# Minibinder swaps against a bacterial transcriptional repressor

Target, a bacterial transcriptional repressor: MREFLKTKGFKMTPQRERIFKAFFGLGQHVTVDELYAKVRESDRSIGYATVWRNLKLICKVGLAEEVNLGDGVTRYDRITREPHGHLFCLGCKKLIEFETTEMVPGLTAVASAQRFKPEGFKIEITGYCEKCQSEHKEAETPQAVRW

Starting binder: NNSRSEEQEELEERMMILRMIYRIFAEEYQEMKRKGEESEEMENLKEILEFIEYQMMKVYEKMNQ

The two are predicted to dock like this:
């Protein structure tokens, strides 16, 4: 009977509890490095791969999602019930969250026109905040924006 | 067939993991409530619990399609 439970796969360990608590305590836009550093405060033996694997598990069960904002750094957001988007400054890496509720009808109409049933959407706007615009004022020829 | 059986097993595994995570935060929430504390931290735990409940409901719905 005891070994039957050990062969079931997932097991809640003290390490996993610390990882889960740390993730939900860090707020939004969490990187693996940040989570790893936070967990090491209470568990100096924790491995980076263990943290990464459990963060992926949190994504697999629908509690977080990967966010890639154009700077090569993968971030993880706690999923929320309300739709939201991101403004990301390519200059200073500032993130601004905004609600996308008013955009939902338009996005739904696009999906309906293609007979597509949407299960969700992500809105990410990249560019330069007011401060960084002055530093980027000699920007290159205008290019197509990718969304 | 085998694809559908594998999907049901995956959903059952997700539900099991979600319940285990829920218990972690539910225990913490009940301990804070027992101490008579009302704080931003307790409110944050409540929001986490409600979100996990929502995710469990979504998994349950997929299991019963």
């Amino acid at each position: 009977m005891r070994e039957f439970l050990k062969t079931k796969g997932f097991k809640m360990t003290p390490q996993r509890e610390r990882i889960f608590k740390a993730f939900f305590g860090l707020g939004q836009h969490v990187t693996v490095d940040e989570l790893y550093a936070k967990v090491r405060e209470s568990d100096r033996s924790i491995g980076y791969a263990t943290v990464w694997r459990n963060l992926k598990l949190i994504c697999k069960v629908g509690l977080a999602e990967e966010v890639n904002l154009g700077d090569g750094v993968t971030r993880y957001d706690r999923i929320t019930r309300e739709p939201h988007g991101h403004l990301f400054c390519l200059g200073c890496k500032k993130l601004i969250e905004f609600e996308t509720t008013e955009m939902v009808p338009g996005l739904t109409a696009v999906a309906s026109a293609q007979r597509f049933k949407p299960e969700g959407f992500k809105i990410e706007i990249t560019g330069y905040c007011e401060k960084c615009q002055s530093e980027h004022k000699e920007a290159e020829t205008p290019q197509a924006v990718r969304w | 067939n085998n694809s559908r059986s594998e999907e049901q097993e995956e959903l059952e595994e997700r539900m099991m993991i979600l319940r285990m995570i829920y218990r972690i935060f539910a225990e913490e929430y009940q301990e804070m409530k027992r101490k008579g504390e009302e704080s931003e931290e307790m409110e944050n735990l409540k929001e986490i619990l409600e979100f996990i409940e929502y995710q469990m409901m979504k998994v349950y719905e997929k299991m019963n399609q």

All structures here are computed, and every verdict on binding is a prediction from the modeled interface rather than a measurement.

## Ile24 to Leu, Tyr54 to Arg

Predicted affinity is about level with the baseline, the starting binder. On the binder's first helix, Leu24 keeps isoleucine's contacts with target Met12, Glu17 and Lys21 and also reaches Phe20. On its second helix, Arg54 only grazes target Arg81, where tyrosine packed, though neighboring residues pick up target Glu82. Gains and losses may cancel, and neither swap is kept.

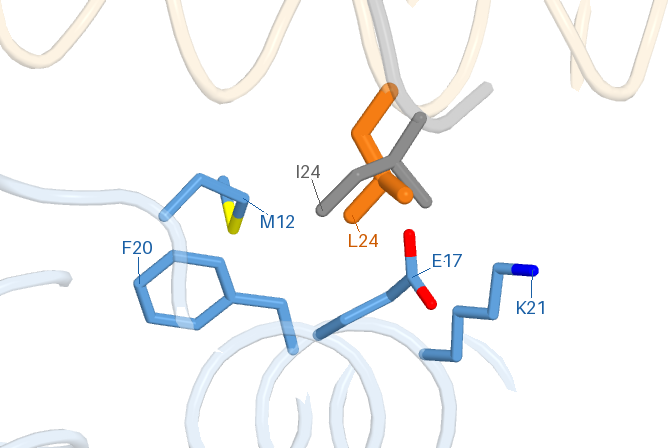
Binder Ile24 to Leu beside target Met12, Glu17, Phe20 and Lys21, with the old side chain gray, the new one orange and target residues blue. Only one of the repeated predictions is pictured each time, with dashes for its possible hydrogen bonds; the text goes by what most predictions agree on, which may be fewer bonds.

## Glu10 to Gln, Ile17 to Lys

This mutant scores far below the baseline and has no reliable pose. Binder Glu10 only brushed target Lys60, whereas Ile17 lay against target Phe10, Leu57 and Val61. A charge on that hydrophobic patch is the likelier problem.

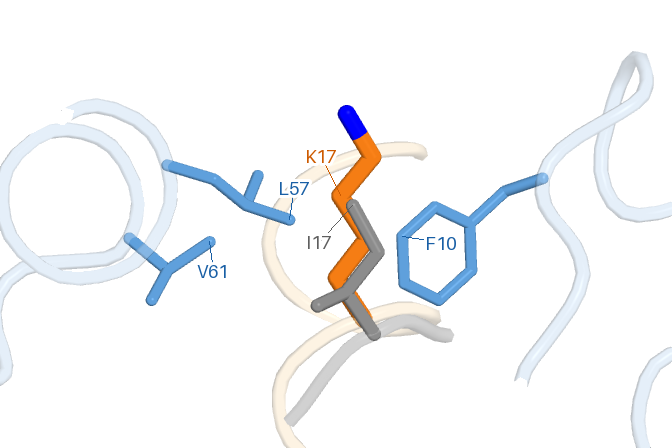
Binder Ile17 to Lys, with target Phe10, Leu57 and Val61.

## Phe25 to Tyr, Glu28 to Ala, Phe51 to His, Tyr54 to Asn

Predicted affinity is much lower, and the binder shifts position. Its Tyr25 keeps target Phe24 but loses Lys21, which Ala28 also fails to reach. Where binder Phe51 covered target Leu63, Ile79 and Thr80, the more polar histidine meets only Ile79, and Asn54 leaves target Arg81. Thinner packing on both helices probably explains the drop.

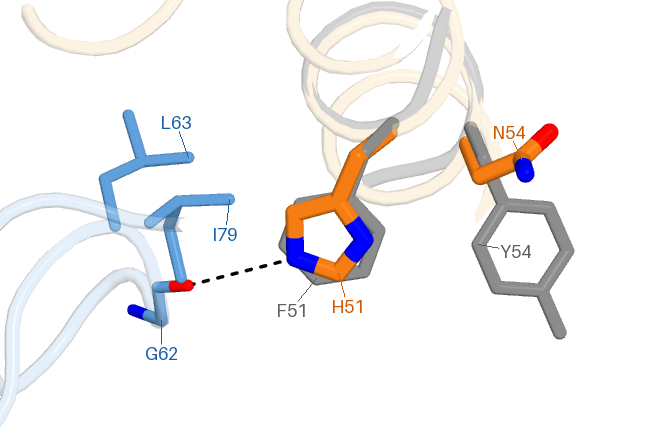
Binder Phe51 to His and Tyr54 to Asn near target Gly62, Leu63 and Ile79, with the old binder laid onto the new pose.

## Met16 to Leu, Ile21 to Arg, Ile52 to Glu, Tyr54 to Met

The mutant falls far below the baseline in predicted affinity and cannot be placed with confidence. Binder Ile21 and Ile52 both rested on target Leu63, and Ile21 on Phe20 too. Charging these nonpolar contacts plausibly costs more than altering binder Met16, on target Phe10, or Tyr54, on target Arg81.

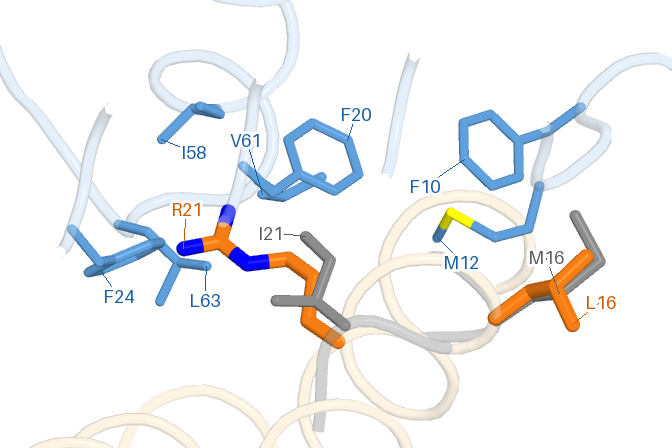
Binder Ile21 to Arg and Met16 to Leu, laid onto the earlier pose, with target Phe10, Met12, Phe20, Phe24, Ile58, Val61 and Leu63.

## Arg14 to Trp, Ile17 to Trp, Met20 to Tyr, Ile24 to Tyr

These swaps score far below the baseline, with no dependable pose. The original binder residues ran along the first helix, touching target Lys60 and Val61 at one end, Phe10 in the middle and Met12 at the other end. So many large rings together may crowd that face.

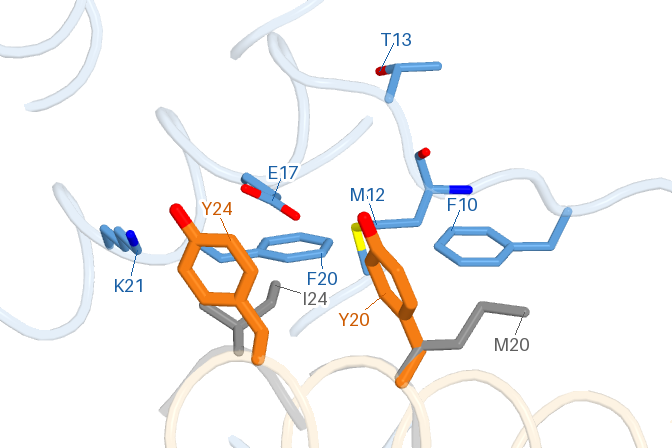
Binder Ile24 to Tyr and Met20 to Tyr, laid onto the earlier pose, with target Phe10, Met12, Thr13, Glu17, Phe20 and Lys21.

## Arg14 to Met, Gln55 to Tyr

Predicted affinity is far lower. Binder Met14 still packs on target Val61 but lacks arginine's hydrogen bond to the Lys60 backbone. Binder Tyr55 touches target Gly62 and loses Leu63, so the ring may fit this loop less well than slender glutamine does. The two effects cannot be separated here.

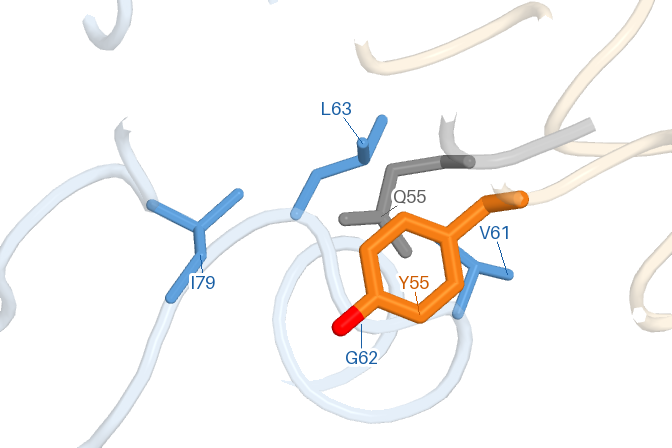
Binder Gln55 to Tyr, with target Val61, Gly62, Leu63 and Ile79.

## Glu10 to Asp, Ile21 to Ala, Ile24 to Trp, Phe25 to Ile

The result scores far below the baseline, and its pose is uncertain. Binder Glu10 was peripheral, but Ile21, Ile24 and Phe25 together covered the target helix from Glu17 to Phe24. Alanine probably leaves a gap over target Phe20 and Leu63, while tryptophan and isoleucine reshape the surface next to it.

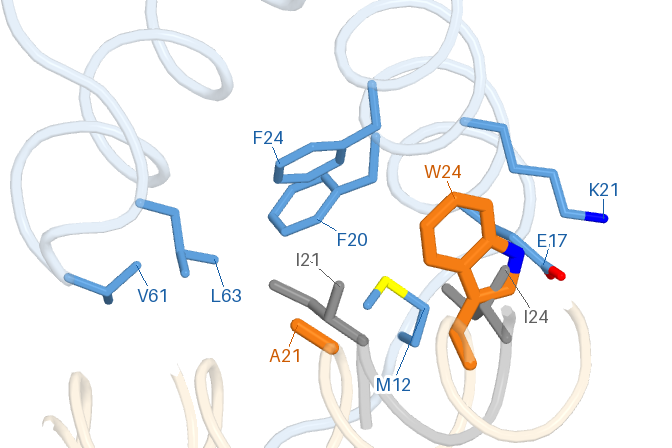
Binder Ile24 to Trp and Ile21 to Ala, with target Met12, Glu17, Phe20, Lys21, Phe24, Val61 and Leu63.

## Ile24 to Leu, Ile48 to Val

Predicted affinity is higher, and this mutant becomes the baseline. Binder Leu24 again adds target Phe20, and the smaller Val48 stays on target Phe24. Nearby, binder Phe25 reaches target Phe20, Asn44 hydrogen-bonds to the target's Phe24 backbone, and Glu47 forms a salt bridge with target Arg78. The pair may let the helices settle more closely, although neither swap has been tested alone.

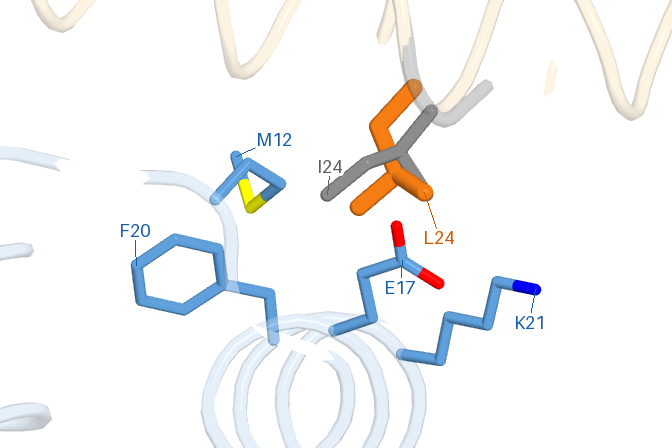
Binder Ile24 to Leu, with target Met12, Glu17, Phe20 and Lys21.

## Glu10 to Ala, Glu13 to Gln, Asn44 to Ser, Glu47 to Leu

This set scores far below the new baseline. Binder Glu10 and Glu13 had little or no contact to lose. Binder Asn44, however, hydrogen-bonded to target Arg78 and the Phe24 backbone, and Glu47 paired with Arg78. Neither short serine nor uncharged leucine holds on to the target, which likely accounts for the loss.

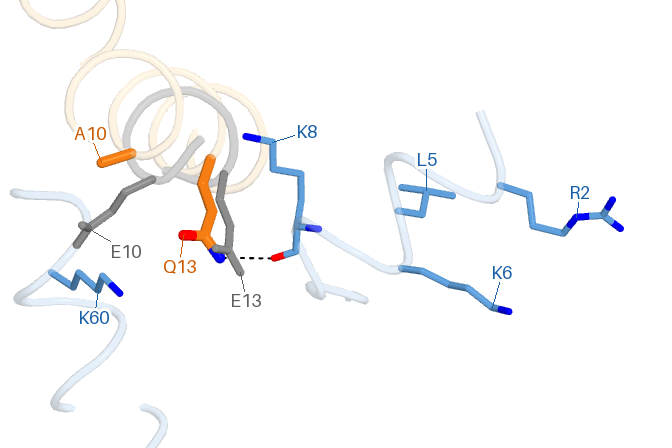
Binder Glu13 to Gln and Glu10 to Ala, with target Arg2, Leu5, Lys6, Lys8 and Lys60.

## Leu24 to Tyr, Phe51 to Met

Predicted affinity is essentially unchanged, so the baseline stays. Binder Tyr24 keeps target Met12 and Glu17 but gives up Phe20 and Lys21. Flexible Met51 retains target Leu63 and Ile79 while trading Thr80 and Arg81 for Phe24 and Arg78. Binder position 51 thus seems able to do without a ring.

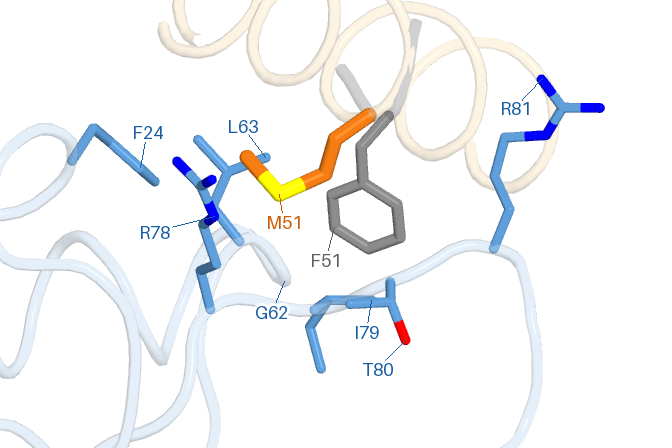
Binder Phe51 to Met, with target Phe24, Gly62, Leu63, Arg78, Ile79, Thr80 and Arg81.

## Glu10 to Ser, Ile17 to Asp

The mutant scores below the baseline. Binder position 10 has no stable contact before or after. Binder Asp17 remains against target Phe10 and Val61 and adds a hydrogen bond to the Phe10 backbone, but that probably does not repay the cost of drawing a carboxylate out of water onto a nonpolar surface.

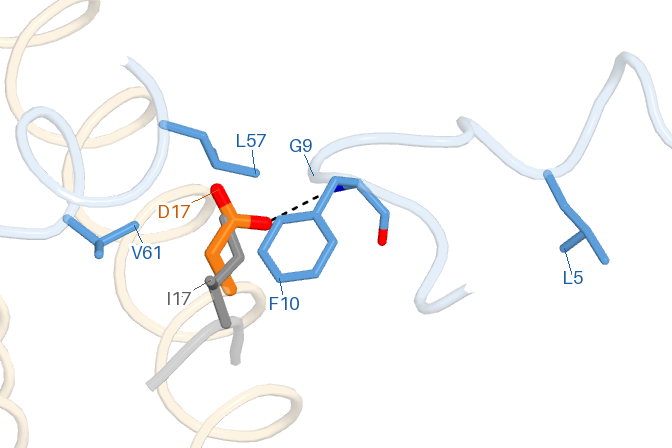
Binder Ile17 to Asp, with target Leu5, Gly9, Phe10, Leu57 and Val61.

## Arg14 to Met, Leu24 to Glu

Predicted affinity is lower. Binder Met14 packs on target Val61, which arginine only skims in this baseline. Binder Glu24 keeps target Met12, loses Phe20 and Lys21, and sits near the like charge of target Glu17. Binder Asn44 also loses its hydrogen bonds. Repulsion and lost packing make the glutamate the likelier cause.

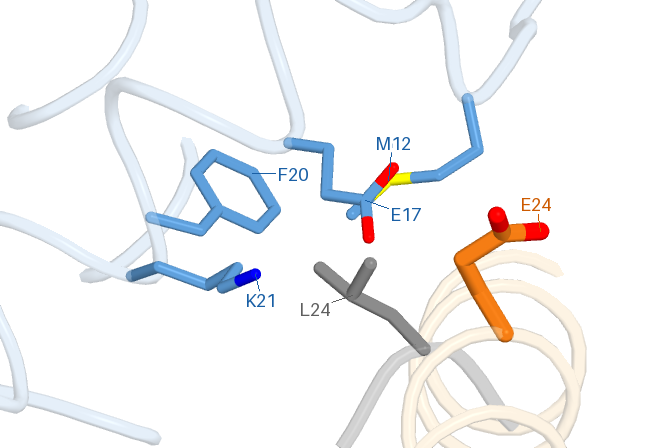
Binder Leu24 to Glu, with target Met12, Glu17, Phe20 and Lys21.

## Arg14 to Tyr, Val48 to Glu

This pair scores far below the baseline, and the pose moves. Binder Tyr14 packs on target Lys60 and Val61, while Glu48 exchanges valine's contact with target Phe24 for a salt bridge to Arg78. Binder Met20 slips off target Phe10, and Phe25 off Phe20 and Lys21. The new contacts apparently do not make up for the disturbed packing.

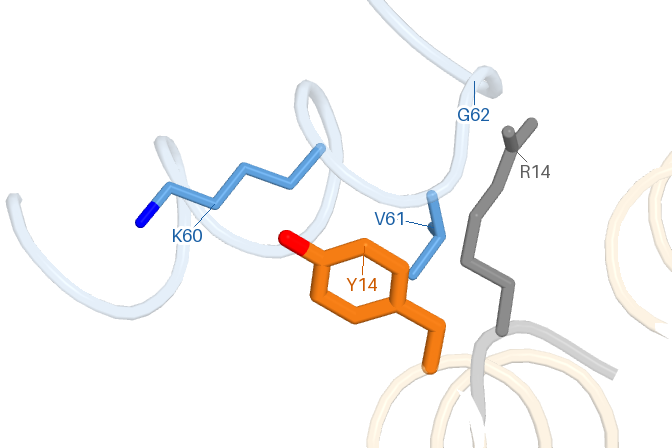
Binder Arg14 to Tyr, with target Lys60, Val61 and Gly62.

## Phe25 to Trp, Glu28 to Phe

Predicted affinity ends up much lower. Binder Trp25 touches target Lys21 and Phe24 but no longer Phe20. Binder Phe28 lies against target Lys21 without the salt bridge glutamate makes in the baseline. The polar contacts of binder Asn44 and Glu47 vanish too, suggesting that the extra bulk disturbs the second helix as well.

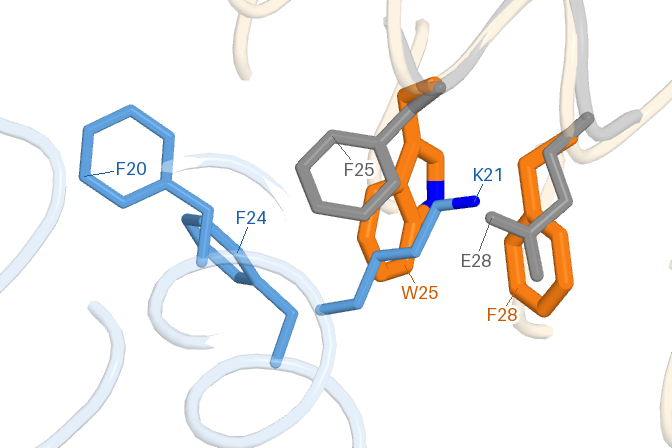
Binder Phe25 to Trp and Glu28 to Phe, with target Phe20, Lys21 and Phe24.

## Glu10 to Asp, Glu13 to Leu, Tyr54 to Asp, Lys58 to Thr

Together these score below the baseline. Binder Asp10 grazes the target's N-terminus, Leu13 packs on target Leu5, and Asp54 replaces tyrosine's packing on target Arg81 with a salt bridge. Binder Thr58 drops a faint contact with target Glu119. Despite the gains, binder Glu47 loses target Arg78 and Phe51 loses Thr80; the contacts do not single out a cause.

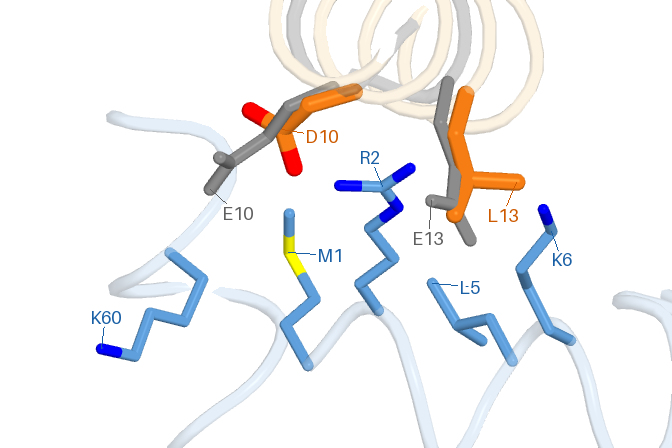
Binder Glu13 to Leu and Glu10 to Asp, with target Met1, Arg2, Leu5, Lys6 and Lys60.

## Ile17 to Thr, Glu50 to Val, Ile52 to Leu, Gln55 to Ile

Predicted affinity is far lower. Binder Thr17 and Leu52 keep their predecessors' partners, and position 50 stays off the target. Binder Ile55 packs on target Leu63 and Ile79 but cannot make the hydrogen bond from glutamine to the Gly62 backbone. That loss, a more polar residue 17 and the broken salt bridge from binder Glu47 to target Arg78 may all contribute.

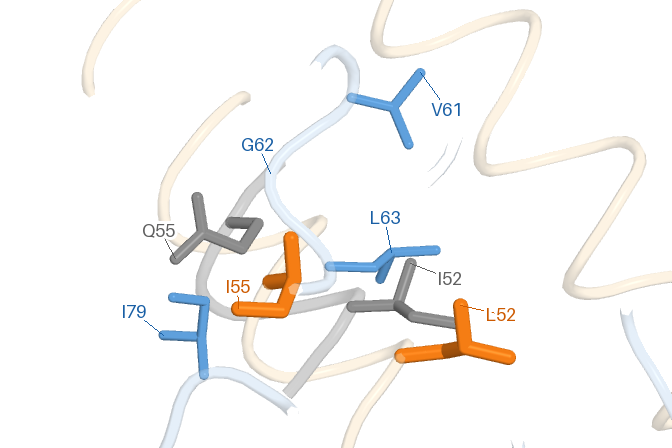
Binder Gln55 to Ile and Ile52 to Leu, with target Val61, Gly62, Leu63 and Ile79.

## Glu9 to Ala, Arg14 to Lys

The mutant scores about the same as the baseline and is not carried forward. Binder Ala9 loses a glancing contact with target Lys6, and Lys14 keeps the positive charge while packing on target Val61. Both changes lie at the rim, where they appear to matter little.

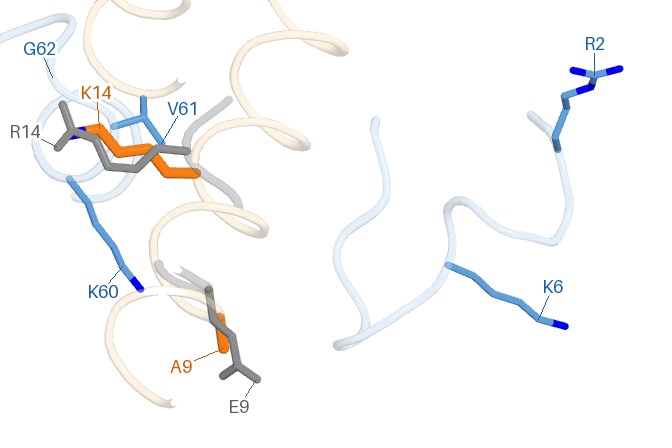
Binder Arg14 to Lys and Glu9 to Ala, with target Arg2, Lys6, Lys60, Val61 and Gly62.

## Glu9 to Ala, Arg14 to Met, Phe51 to Leu, Lys62 to Glu

This mutant scores above the baseline and replaces it. Binder Ala9 and Glu62 make no lasting target contact, and Met14 packs on target Val61. Binder Leu51 keeps target Ile79 and gains Arg78 while leaving Leu63, Thr80 and Arg81. Binder Gln55 now hydrogen-bonds to the target's Val61 backbone, though Glu47 loses its salt bridge. Smaller leucine may seat the second helix better, but no swap is isolated, and Met14 also appears in mutants that score lower.

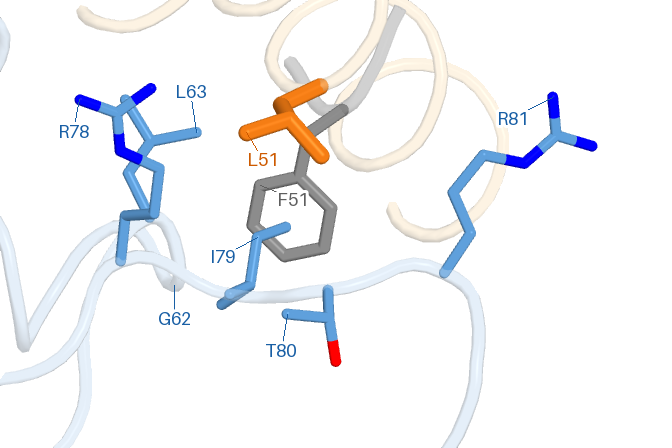
Binder Phe51 to Leu, with target Gly62, Leu63, Arg78, Ile79, Thr80 and Arg81.

## The best design overall

Final binder: NNSRSEEQAELEEMMMILRMIYRLFAEEYQEMKRKGEESEEMENLKEVLELIEYQMMKVYEEMNQ

It carries Glu9 to Ala, Arg14 to Met, Ile24 to Leu, Ile48 to Val, Phe51 to Leu and Lys62 to Glu. Its predicted affinity is far higher than the starting binder's, and its interface is modeled with confidence.

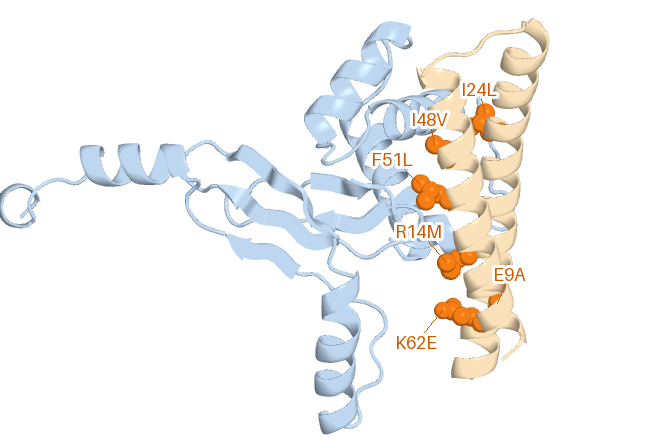
The final complex, with the target pale blue, the binder pale orange and side chains that differ from the start as orange spheres.

## What this target wants from a binder

The predictions favor a hydrophobic face over target Phe10, Met12, Phe20, Phe24, Val61 and Leu63. Binder Ile17, Leu18, Met20, Ile21, Leu24 and Phe25 supply it from the first helix, and Val48 and Ile52 from the second. Binder position 51 suits a nonpolar side chain beside target Ile79, with no need for a ring. At the rim, Met14 on target Val61 and Tyr54 on target Arg81 add packing.

Around that face, the predictions favor well-placed polar groups on the binder: Glu28 for target Lys21, Asn44 for Arg78 and the Phe24 backbone, and Gln55 for the backbone at Val61 or Gly62. The salt bridge from binder Glu47 seems dispensable, since the best design lacks it.

They disfavor charges at binder positions 17, 21, 24, 48 and 52, several large rings added to the first helix at once, and replacing Asn44 or Gln55. These lessons come from combined swaps, so each position's share is inferred. A new salt bridge or hydrogen bond does not raise predicted affinity in the mutants that give up nonpolar side chains to make it.